# Edits to a helical minibinder against a vigilin-like protein

The target was a vigilin-like protein from Euteleostomi, possibly only one domain of it.

Target sequence: ENERTKDLIVEQRFHRTIIGQKGEKIKEVRDKFPEVIINFPDPSQKSDIVQLRGPKNEVEKCAKFLQKIIADLIENSFSLSVPIFKQFHKNIIGKGGANIKKVRL

The starting design was an 82-residue minibinder with two helices.

Starting sequence: SIPRELSYLIIYYKIRAKKLKKRKKKLKKRTKKTINFLKAAGQKKKAKQVKKSLKKQLKVFKKIIKKALKAAKLAKKLKKKN

Predicted starting complex, target first:
Amino acid sequence: ENERTKDLIVEQRFHRTIIGQKGEKIKEVRDKFPEVIINFPDPSQKSDIVQLRGPKNEVEKCAKFLQKIIADLIENSFSLSVPIFKQFHKNIIGKGGANIKKVRL
Amino acid sequence: SIPRELSYLIIYYKIRAKKLKKRKKKLKKRTKKTINFLKAAGQKKKAKQVKKSLKKQLKVFKKIIKKALKAAKLAKKLKKKN
């Protein structure tokens, strides 16, 4: 049996987002990698470690797929309020979906 | 106006980089505690694997921080042209 266990660092704050409300988002990942078991820690453990288990090649593919999702979450999890004039909001937020918010004091 | 928009973009990306640096530092500190716990519990192989995963995650933070600083530098350069 050529099984591998791999531990991914996934900040706990992202676990619910990756799983989705009823598990619908993580189901998409599980359907793509059906041979890979993806274990999220119990919320009470406050753990940043998600375990993958399965065939070596599929575990590596699944890890790379999840890592892309995690990288996007890190990049998009920033929340910043910026004091912006009304005429400015569309120009800054507009094309490309830039997420500029008020700067916290 | 374009100069005013560029001033806000400079501020936005600098603050974004600063907050990402803080999150990177907190994750590194928290994960090192986990690694030390695993070593103390005799789970050296798992500790090594978690350390490798931490290094990969810190590189992700580094790349995103670098992009934010580059964007701030570009916005500053463009503001100077006007």

The site on the target included strand residues D7, I9 and I49, helix residues R13, Q67, A71, I74, E75 and F88, and loop residues E11, D48 and F78. All structures and binding effects came from computational prediction and are presumably reasonable guesses, not measurements.

Each trial edited the baseline, the best design up to that point. Edited positions always belong to the binder.

## Trial 1: Y8N/K14M/K19Y

In helix 1, Y8 rested on target P83 and K19 on target F78, while K14 had no steady partner. The edits tightened the predicted grip and were carried forward.

Y19 kept target F78 and added hydrogen bonds to target R13 and S81. N8 lay against target F88 and I92, and M14 remained unengaged. A ring may suit the surface around F78 better than lysine, although no edit was tested alone.

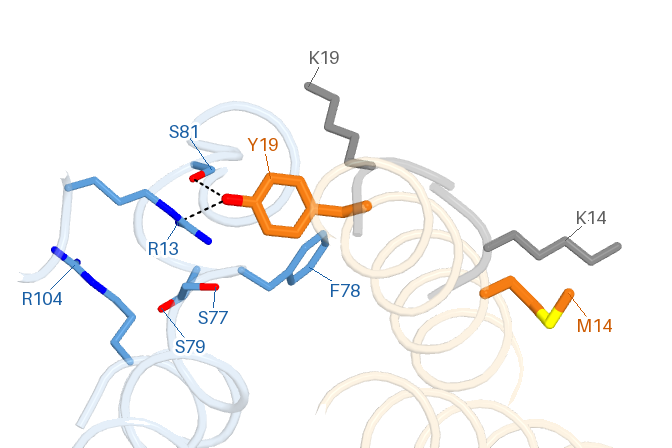
K19Y and K14M with target R13, F78 and S81; old side chains are gray, new ones orange and target residues blue. The close-ups each come from a single predicted structure, whose polar contacts are dashed; the discussion ignores those that don't recur across predictions.

## Trial 2: L27Y/K56H/Q57E

L27, in helix 1, touched target I9, E11 and D48. In helix 2, K56 had no stable contact, whereas Q57 packed against target I9 and hydrogen-bonded to its backbone and to target Q67. Predicted binding fell far below the baseline.

The variant could not be placed reliably on the target. Glutamate lacks glutamine's hydrogen-bond donor and tyrosine is bulkier than leucine, but either explanation is tentative without a structure.

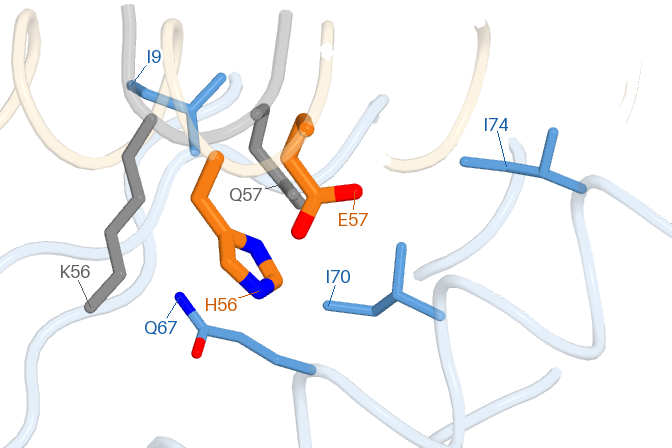
Q57E and K56H with target I9, Q67, I70 and I74.

## Trial 3: N8P/V50N/Q57Y

N8 contacted target F88 and I92, V50 covered target D7 and I49, and Q57 linked target I9 and Q67. Against the baseline, the variant was predicted to be far worse.

The binder shifted. Y57 reached target E11, I70 and I74 but lost glutamine's hydrogen bonds. N50 bonded to target D7 and left I49, while P8 touched target F85 and F88. The lost bonds, or proline's disruption of helix 1, may have outweighed the additions.

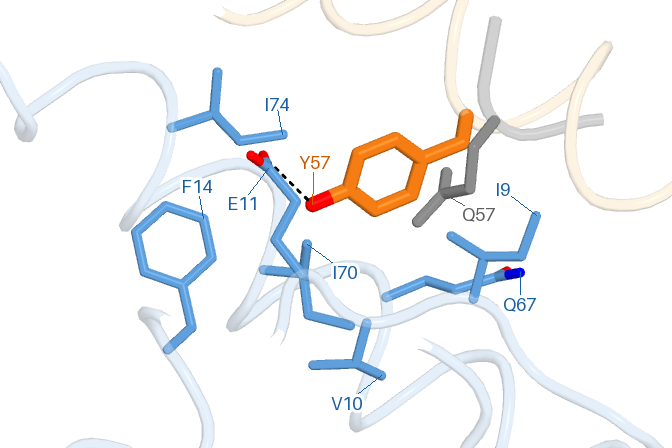
Q57Y with target I9, E11, Q67, I70 and I74.

## Trial 4: Y12W/R16E/Y19F

Y12, R16 and Y19 all lay against target F78. R16 also bonded to the backbone of target E75, and Y19 to target R13 and S81. Together, the edits appeared to disfavor binding in the prediction.

W12 spread as far as target V82 and H89, but E16 and F19 retained only target F78. Placing an acid near target E75 was a plausible cost.

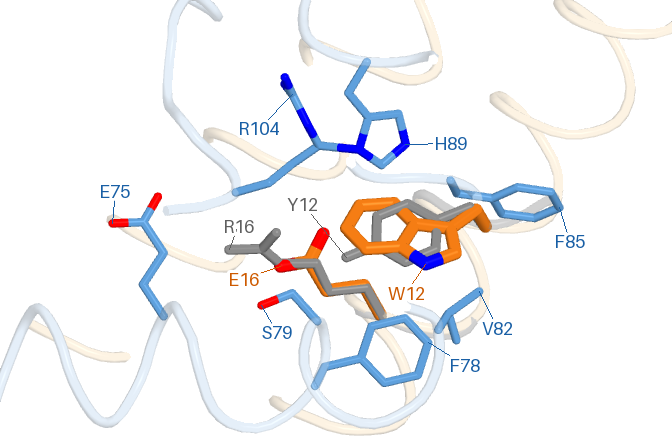
Y12W and R16E with target E75, F78, V82 and H89, with the old binder laid onto the new pose.

## Trial 5: L27I/L54K/Q57M/F61L

L27 spanned target I9, E11 and D48, and L54 grazed target I9. Q57 bonded to target I9 and Q67, and F61 rested on target I74. The edits greatly loosened the modelled grip.

I27 kept only target E11, K54 still grazed I9, and L61 stayed on I74. M57 packed against target I9 and I74 without hydrogen bonds, suggesting that hydrophobic contact could not replace the glutamine amide.

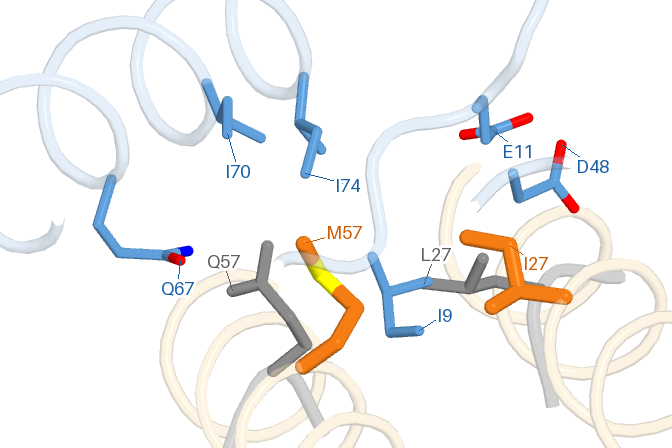
Q57M and L27I with target I9, E11, D48 and Q67.

## Trial 6: Q49S/V50I/F61Y

Along helix 2, Q49 bonded to the backbone of target T5, V50 touched target D7 and I49, and F61 touched target I74. Predicted binding surpassed the baseline, and all three edits were retained.

In a shifted pose, Y61 kept target I74 and hydrogen-bonded to target E11 and R13. S49 bonded to target D7, I50 preserved valine's contacts, and binder K46 gained a salt bridge to D7. Hydroxyl groups probably suited these charged partners.

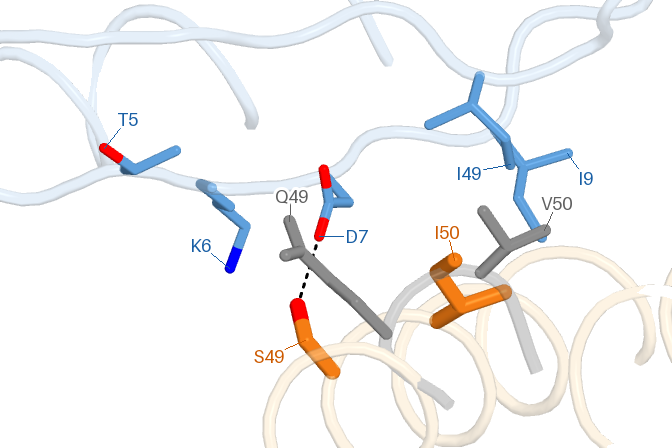
V50I and Q49S with target T5, D7 and I49.

## Trial 7: I2V/K46L/V60Y/L78I

I2 had no steady partner, K46 paired with target D7, V60 rested on target A71, and L78 touched target V103. The computed result was worse than the baseline.

Y60 added target I74 and a hydrogen bond to E75, but the pose moved and binder K67 lost its salt bridge to E75. L46 only brushed target D7, and V2 and I78 were unengaged. Tyrosine may have been too large opposite target A71.

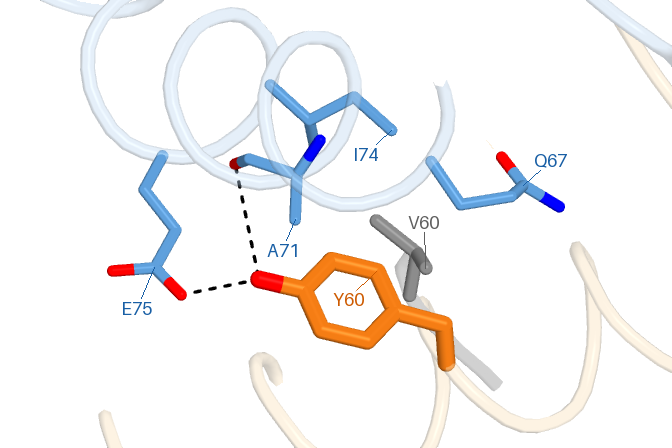
V60Y with target A71, I74 and E75.

## Trial 8: R16I/Y61S/I64M

R16 contacted target E75 and F78, Y61 joined target E11, R13 and I74, and I64 covered target I74 and E75. This combination appeared strongly unfavorable for predicted binding.

S61 lost its contacts, I16 lay on target F78 and L105, and M64 only skimmed L105. The binder shifted, and its Q57 no longer bonded to target Q67. Serine was probably too short to fill the tyrosine's place.

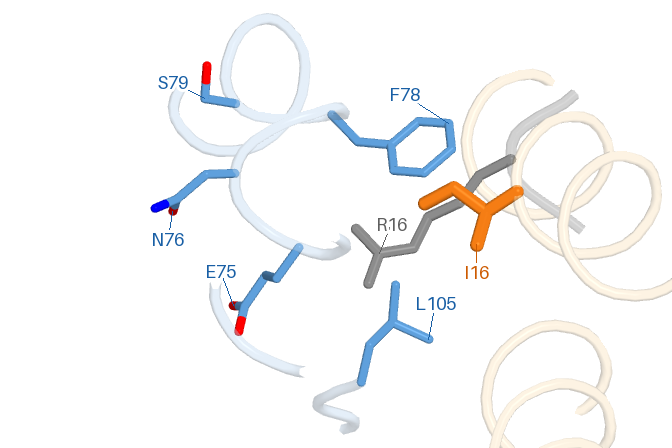
R16I with target E75, F78 and L105.

## Trial 9: E5R/L9Y/L54I/L74H

E5 grazed target F88, L9 touched target I92, L54 touched target I9, and L74 lay on target I92 and I100. The predicted grip stayed about the same, and the baseline was kept.

Y9 covered target F88, I92 and I100, while H74 disengaged. R5 brushed target I92, and I54 stayed on I9. Gains and losses may have cancelled, or this end of the interface mattered little.

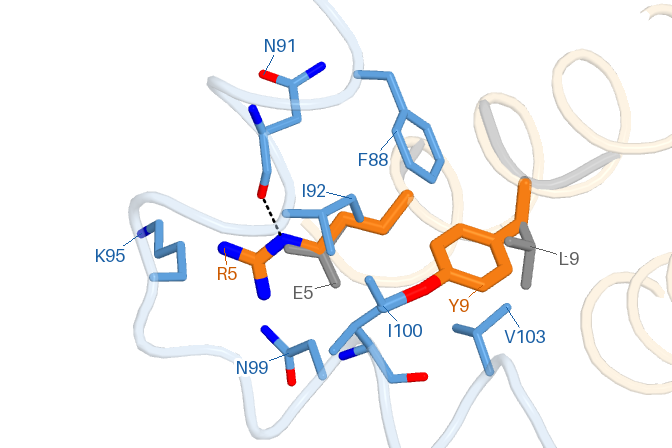
L9Y and E5R with target F88, I92 and I100, with the old binder laid onto the new pose.

## Trial 10: R30K/L54Y/K67Y

R30 and K67 formed salt bridges with target D48 and E75, respectively, and L54 packed against target I9. Predicted binding resembled that of the baseline, which remained in place.

K30 preserved the bridge and bonded to the backbone of target K46. Y54 and Y67 made only glancing contacts. Either basic residue seemed adequate opposite target D48, and the E75 bridge appeared dispensable here.

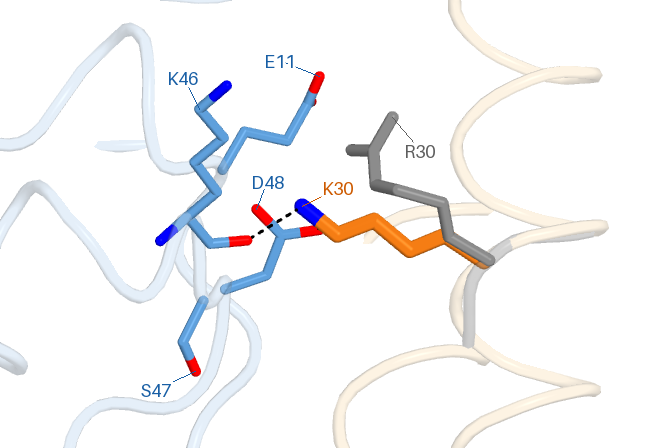
R30K with target K46 and D48.

## Trial 11: I15M/K46R/S53A/K56I

I15 touched target F78, and K46 paired with target D7. S53 packed against target I9 and bonded to the D7 backbone, while K56 sat near the like-charged target K6. The variant was predicted to be better and became the baseline.

M15 kept target F78, and R46 added packing to the D7 bridge. A53 stayed on target I9 without the hydrogen bond, and I56 brushed target Q67. Relief of charge repulsion and alanine's helical preference may both have helped.

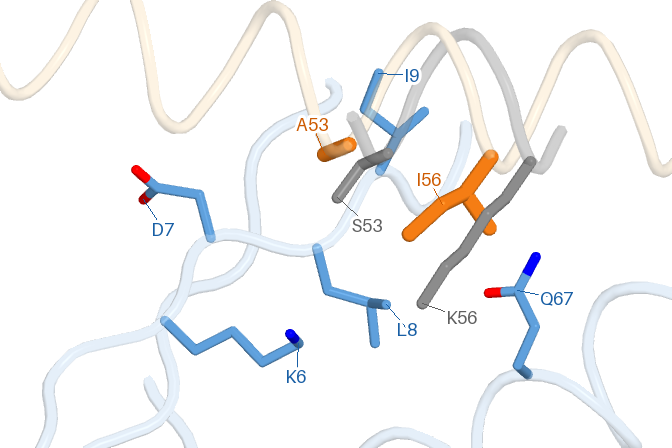
S53A and K56I with target K6, D7, I9 and Q67.

## Trial 12: E5M/R16K/R23M/I64K

E5 touched target F88 and R16 touched target F78. R23 paired with target E11 but lay near target R13, and I64 covered target A71, I74 and E75. In the prediction, the edits appeared neutral for binding and were not retained.

M5 and K16 kept their partners, with K16 also bonding to the target E75 backbone. K64 traded target I74 for a salt bridge to E75. M23 removed both an attraction and a repulsion, which may have balanced.

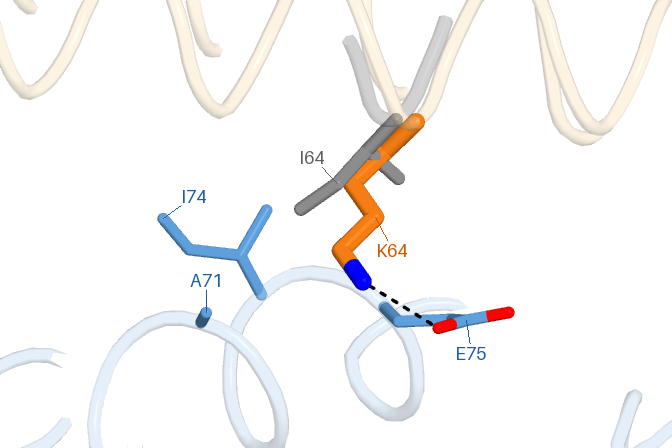
I64K with target A71, I74 and E75.

## Trial 13: Y12H/I64V/A71I

Y12 rested on target F78, I64 spanned target A71, I74 and E75, and A71 had no lasting contact. The modelled grip was essentially unchanged, so the baseline stood.

H12 touched target F78 and I84, V64 kept only target E75, and I71 reached target I93. Positions 12 and 64 evidently tolerated smaller side chains in this combination.

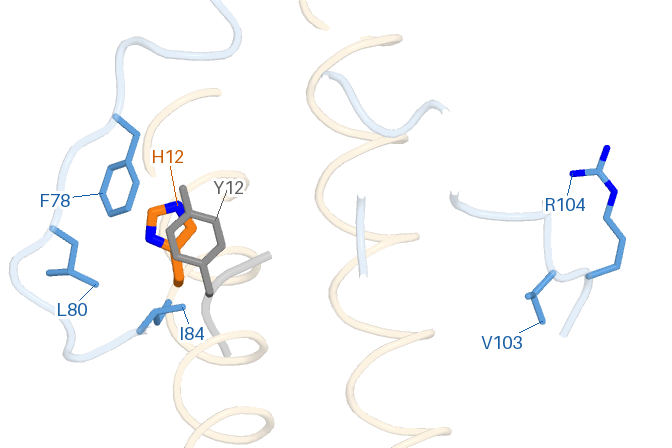
Y12H with target F78 and I84.

## Trial 14: Y12V/M15L/Y19F/R46M

Y12, M15 and Y19 gathered on target F78, with Y19 also bonded to target R13. R46 paired with target D7. Predicted binding was comparable to the baseline, which was kept.

L15 and F19 maintained the packing, while V12 and M46 made only light contact. Binder R30 gained a salt bridge to target E11. Neither the Y19 hydroxyl nor the D7 bridge appeared essential.

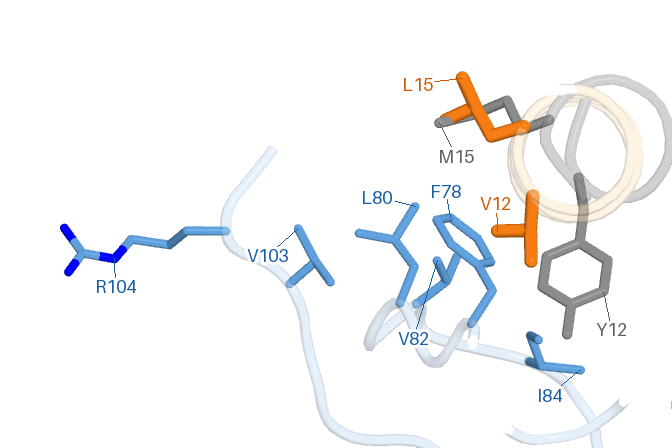
Y12V and M15L with target F78, L80 and V82.

## Trial 15: R16Y/L27R/R46T

R16 lay on target F78, L27 on target I9 and E11, and R46 on target D7. Relative to the baseline, the prediction was far worse.

R27 formed a salt bridge with target D48 but left I9. Y16 kept target F78 and bonded to the E75 backbone, and T46 hardly reached D7. The pose shifted, breaking the bond from binder Q57 to target Q67. Since losing the D7 bridge had been tolerated in trial 14, positions 27 and 16 were likelier causes.

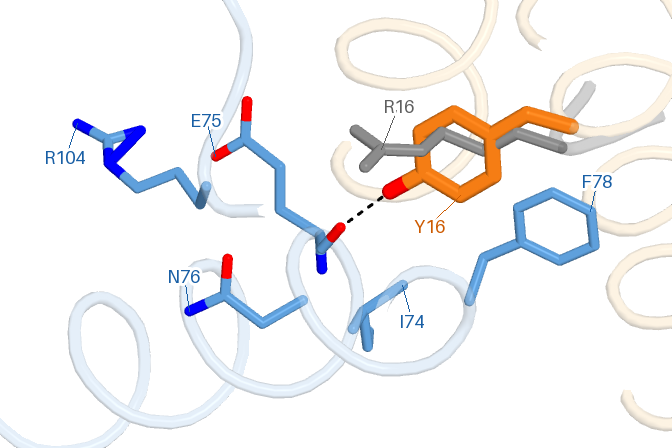
R16Y with target I74, E75 and F78.

## Trial 16: P3K/Y19F/R23Q

P3 had no steady partner. Y19 bonded to target R13 and covered S77 and F78, and R23 contacted target E11 and R13. Taken together, the edits appeared neutral for predicted binding and were dropped.

K3 remained unengaged, F19 packed against target S77, F78 and S81, and Q23 stayed on R13 without the E11 bridge. Again, the ring at position 19 seemed sufficient without its hydroxyl.

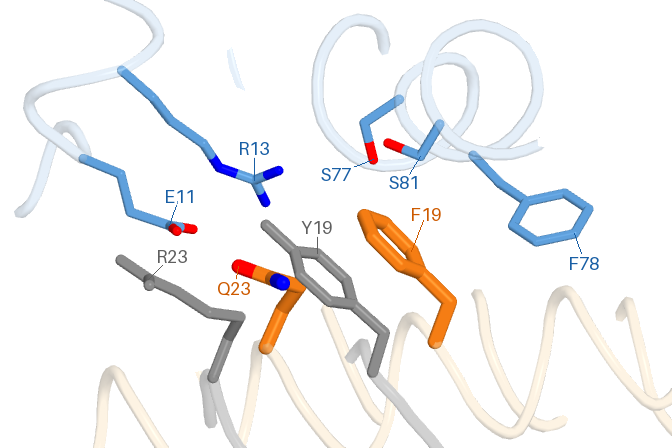
Y19F and R23Q with target E11, R13, S77 and F78.

## Trial 17: E5Q/L9M/I64M

E5 and L9 touched target F88, L9 also touched F85, and I64 covered target A71, I74 and E75. The edits left the predicted grip much as it was, and the baseline stayed.

Q5 and M9 disengaged, suggesting that their contacts were peripheral. M64 preserved isoleucine's contacts, so I64M was unlikely to explain the loss in trial 8 by itself.

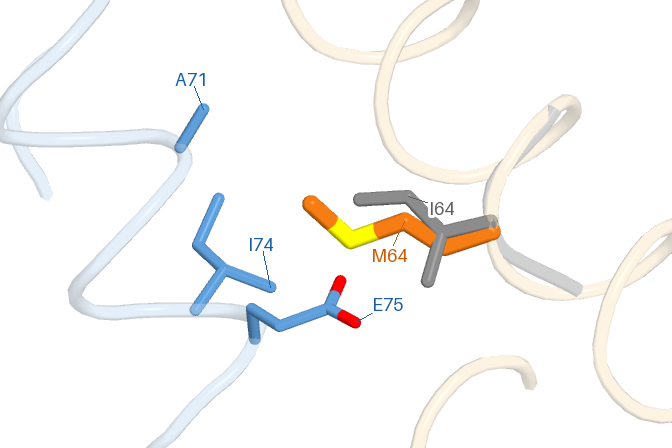
I64M with target A71, I74 and E75, with the old binder laid onto the new pose.

## Trial 18: Y19Q/A53M/K67E

Y19 engaged target R13, S77 and F78, A53 sat against target I9, and K67 paired with target E75. Predicted binding trailed the baseline.

Q19 kept only target F78, E67 disengaged, and M53 reached target L8 as well as I9. The binder moved, separating its L27 from target I9. Crowding at the strand, loss of the ring and repulsion from target E75 were all plausible contributors.

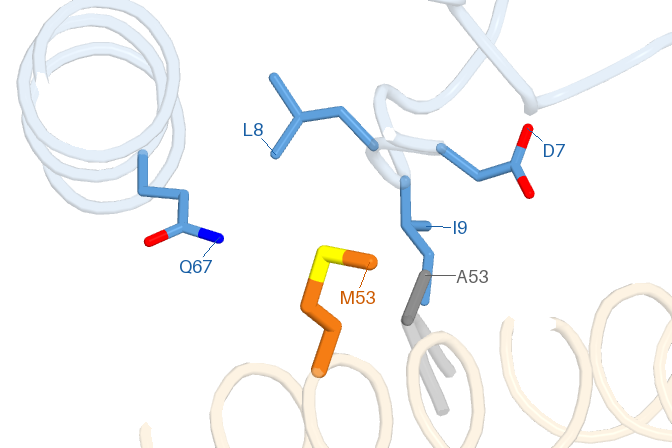
A53M with target D7, L8 and I9.

## Trial 19: E5D/S49V/Y61F/L78A

E5 touched target F88, S49 bonded to target D7, Y61 bonded to target E11 and R13, and L78 touched target I100. The variant was predicted to be worse than the baseline.

V49 and F61 packed against target D7 and I74, respectively, without hydrogen bonds. D5 only grazed target F88, and A78 disengaged. Removing both hydroxyls introduced in trial 6 supported their joint value, although shortening L78 may also have contributed.

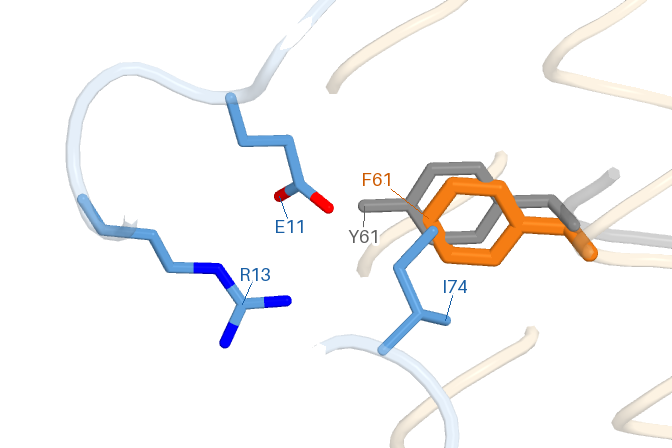
Y61F with target E11, R13 and I74.

## The final design

The best design came from trial 11 and combined Y8N/K14M/K19Y, Q49S/V50I/F61Y and I15M/K46R/S53A/K56I. It was predicted to bind far better than the start, with a confidently modelled interface.

Final sequence: SIPRELSNLIIYYMMRAKYLKKRKKKLKKRTKKTINFLKAAGQKKRAKSIKKALKIQLKVYKKIIKKALKAAKLAKKLKKKN

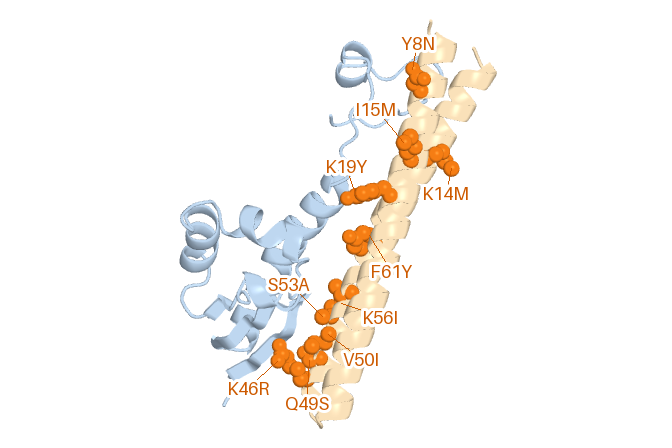
The final complex, with the target pale blue, the binder pale orange and side chains that differ from the start as orange spheres.

## What the predictions favor

Because edits always came in groups, preferences at single positions are inferences. The predictions favored a core of binder L27, Q57 and Y61 against target I9, E11, R13, Q67 and I74. Leucine supplied packing, glutamine an amide for hydrogen bonding, and tyrosine a ring with a polar tip. Every variant replacing L27 or Q57 was predicted to be far worse, and both variants replacing Y61 also declined.

Along the target strand, the predictions favored serine at binder position 49 for target D7, a hydrophobic residue at 50 for target I49, a small residue at 53, and possibly no positive charge at 56. Near target F78, they favored an aromatic ring at 19 and arginine or lysine at 16. Either basic residue suited position 30, opposite target D48.

Binder positions 5, 9, 12, 23 and 64 tolerated several substitutions, and the salt bridges from 46 and 67 could each be lost. The predictions argued against acids at 16 or 67 near target E75, bulky residues at 53 or 60, and possibly proline at 8 or replacement of L78. New contacts generally did not compensate for disturbing the core.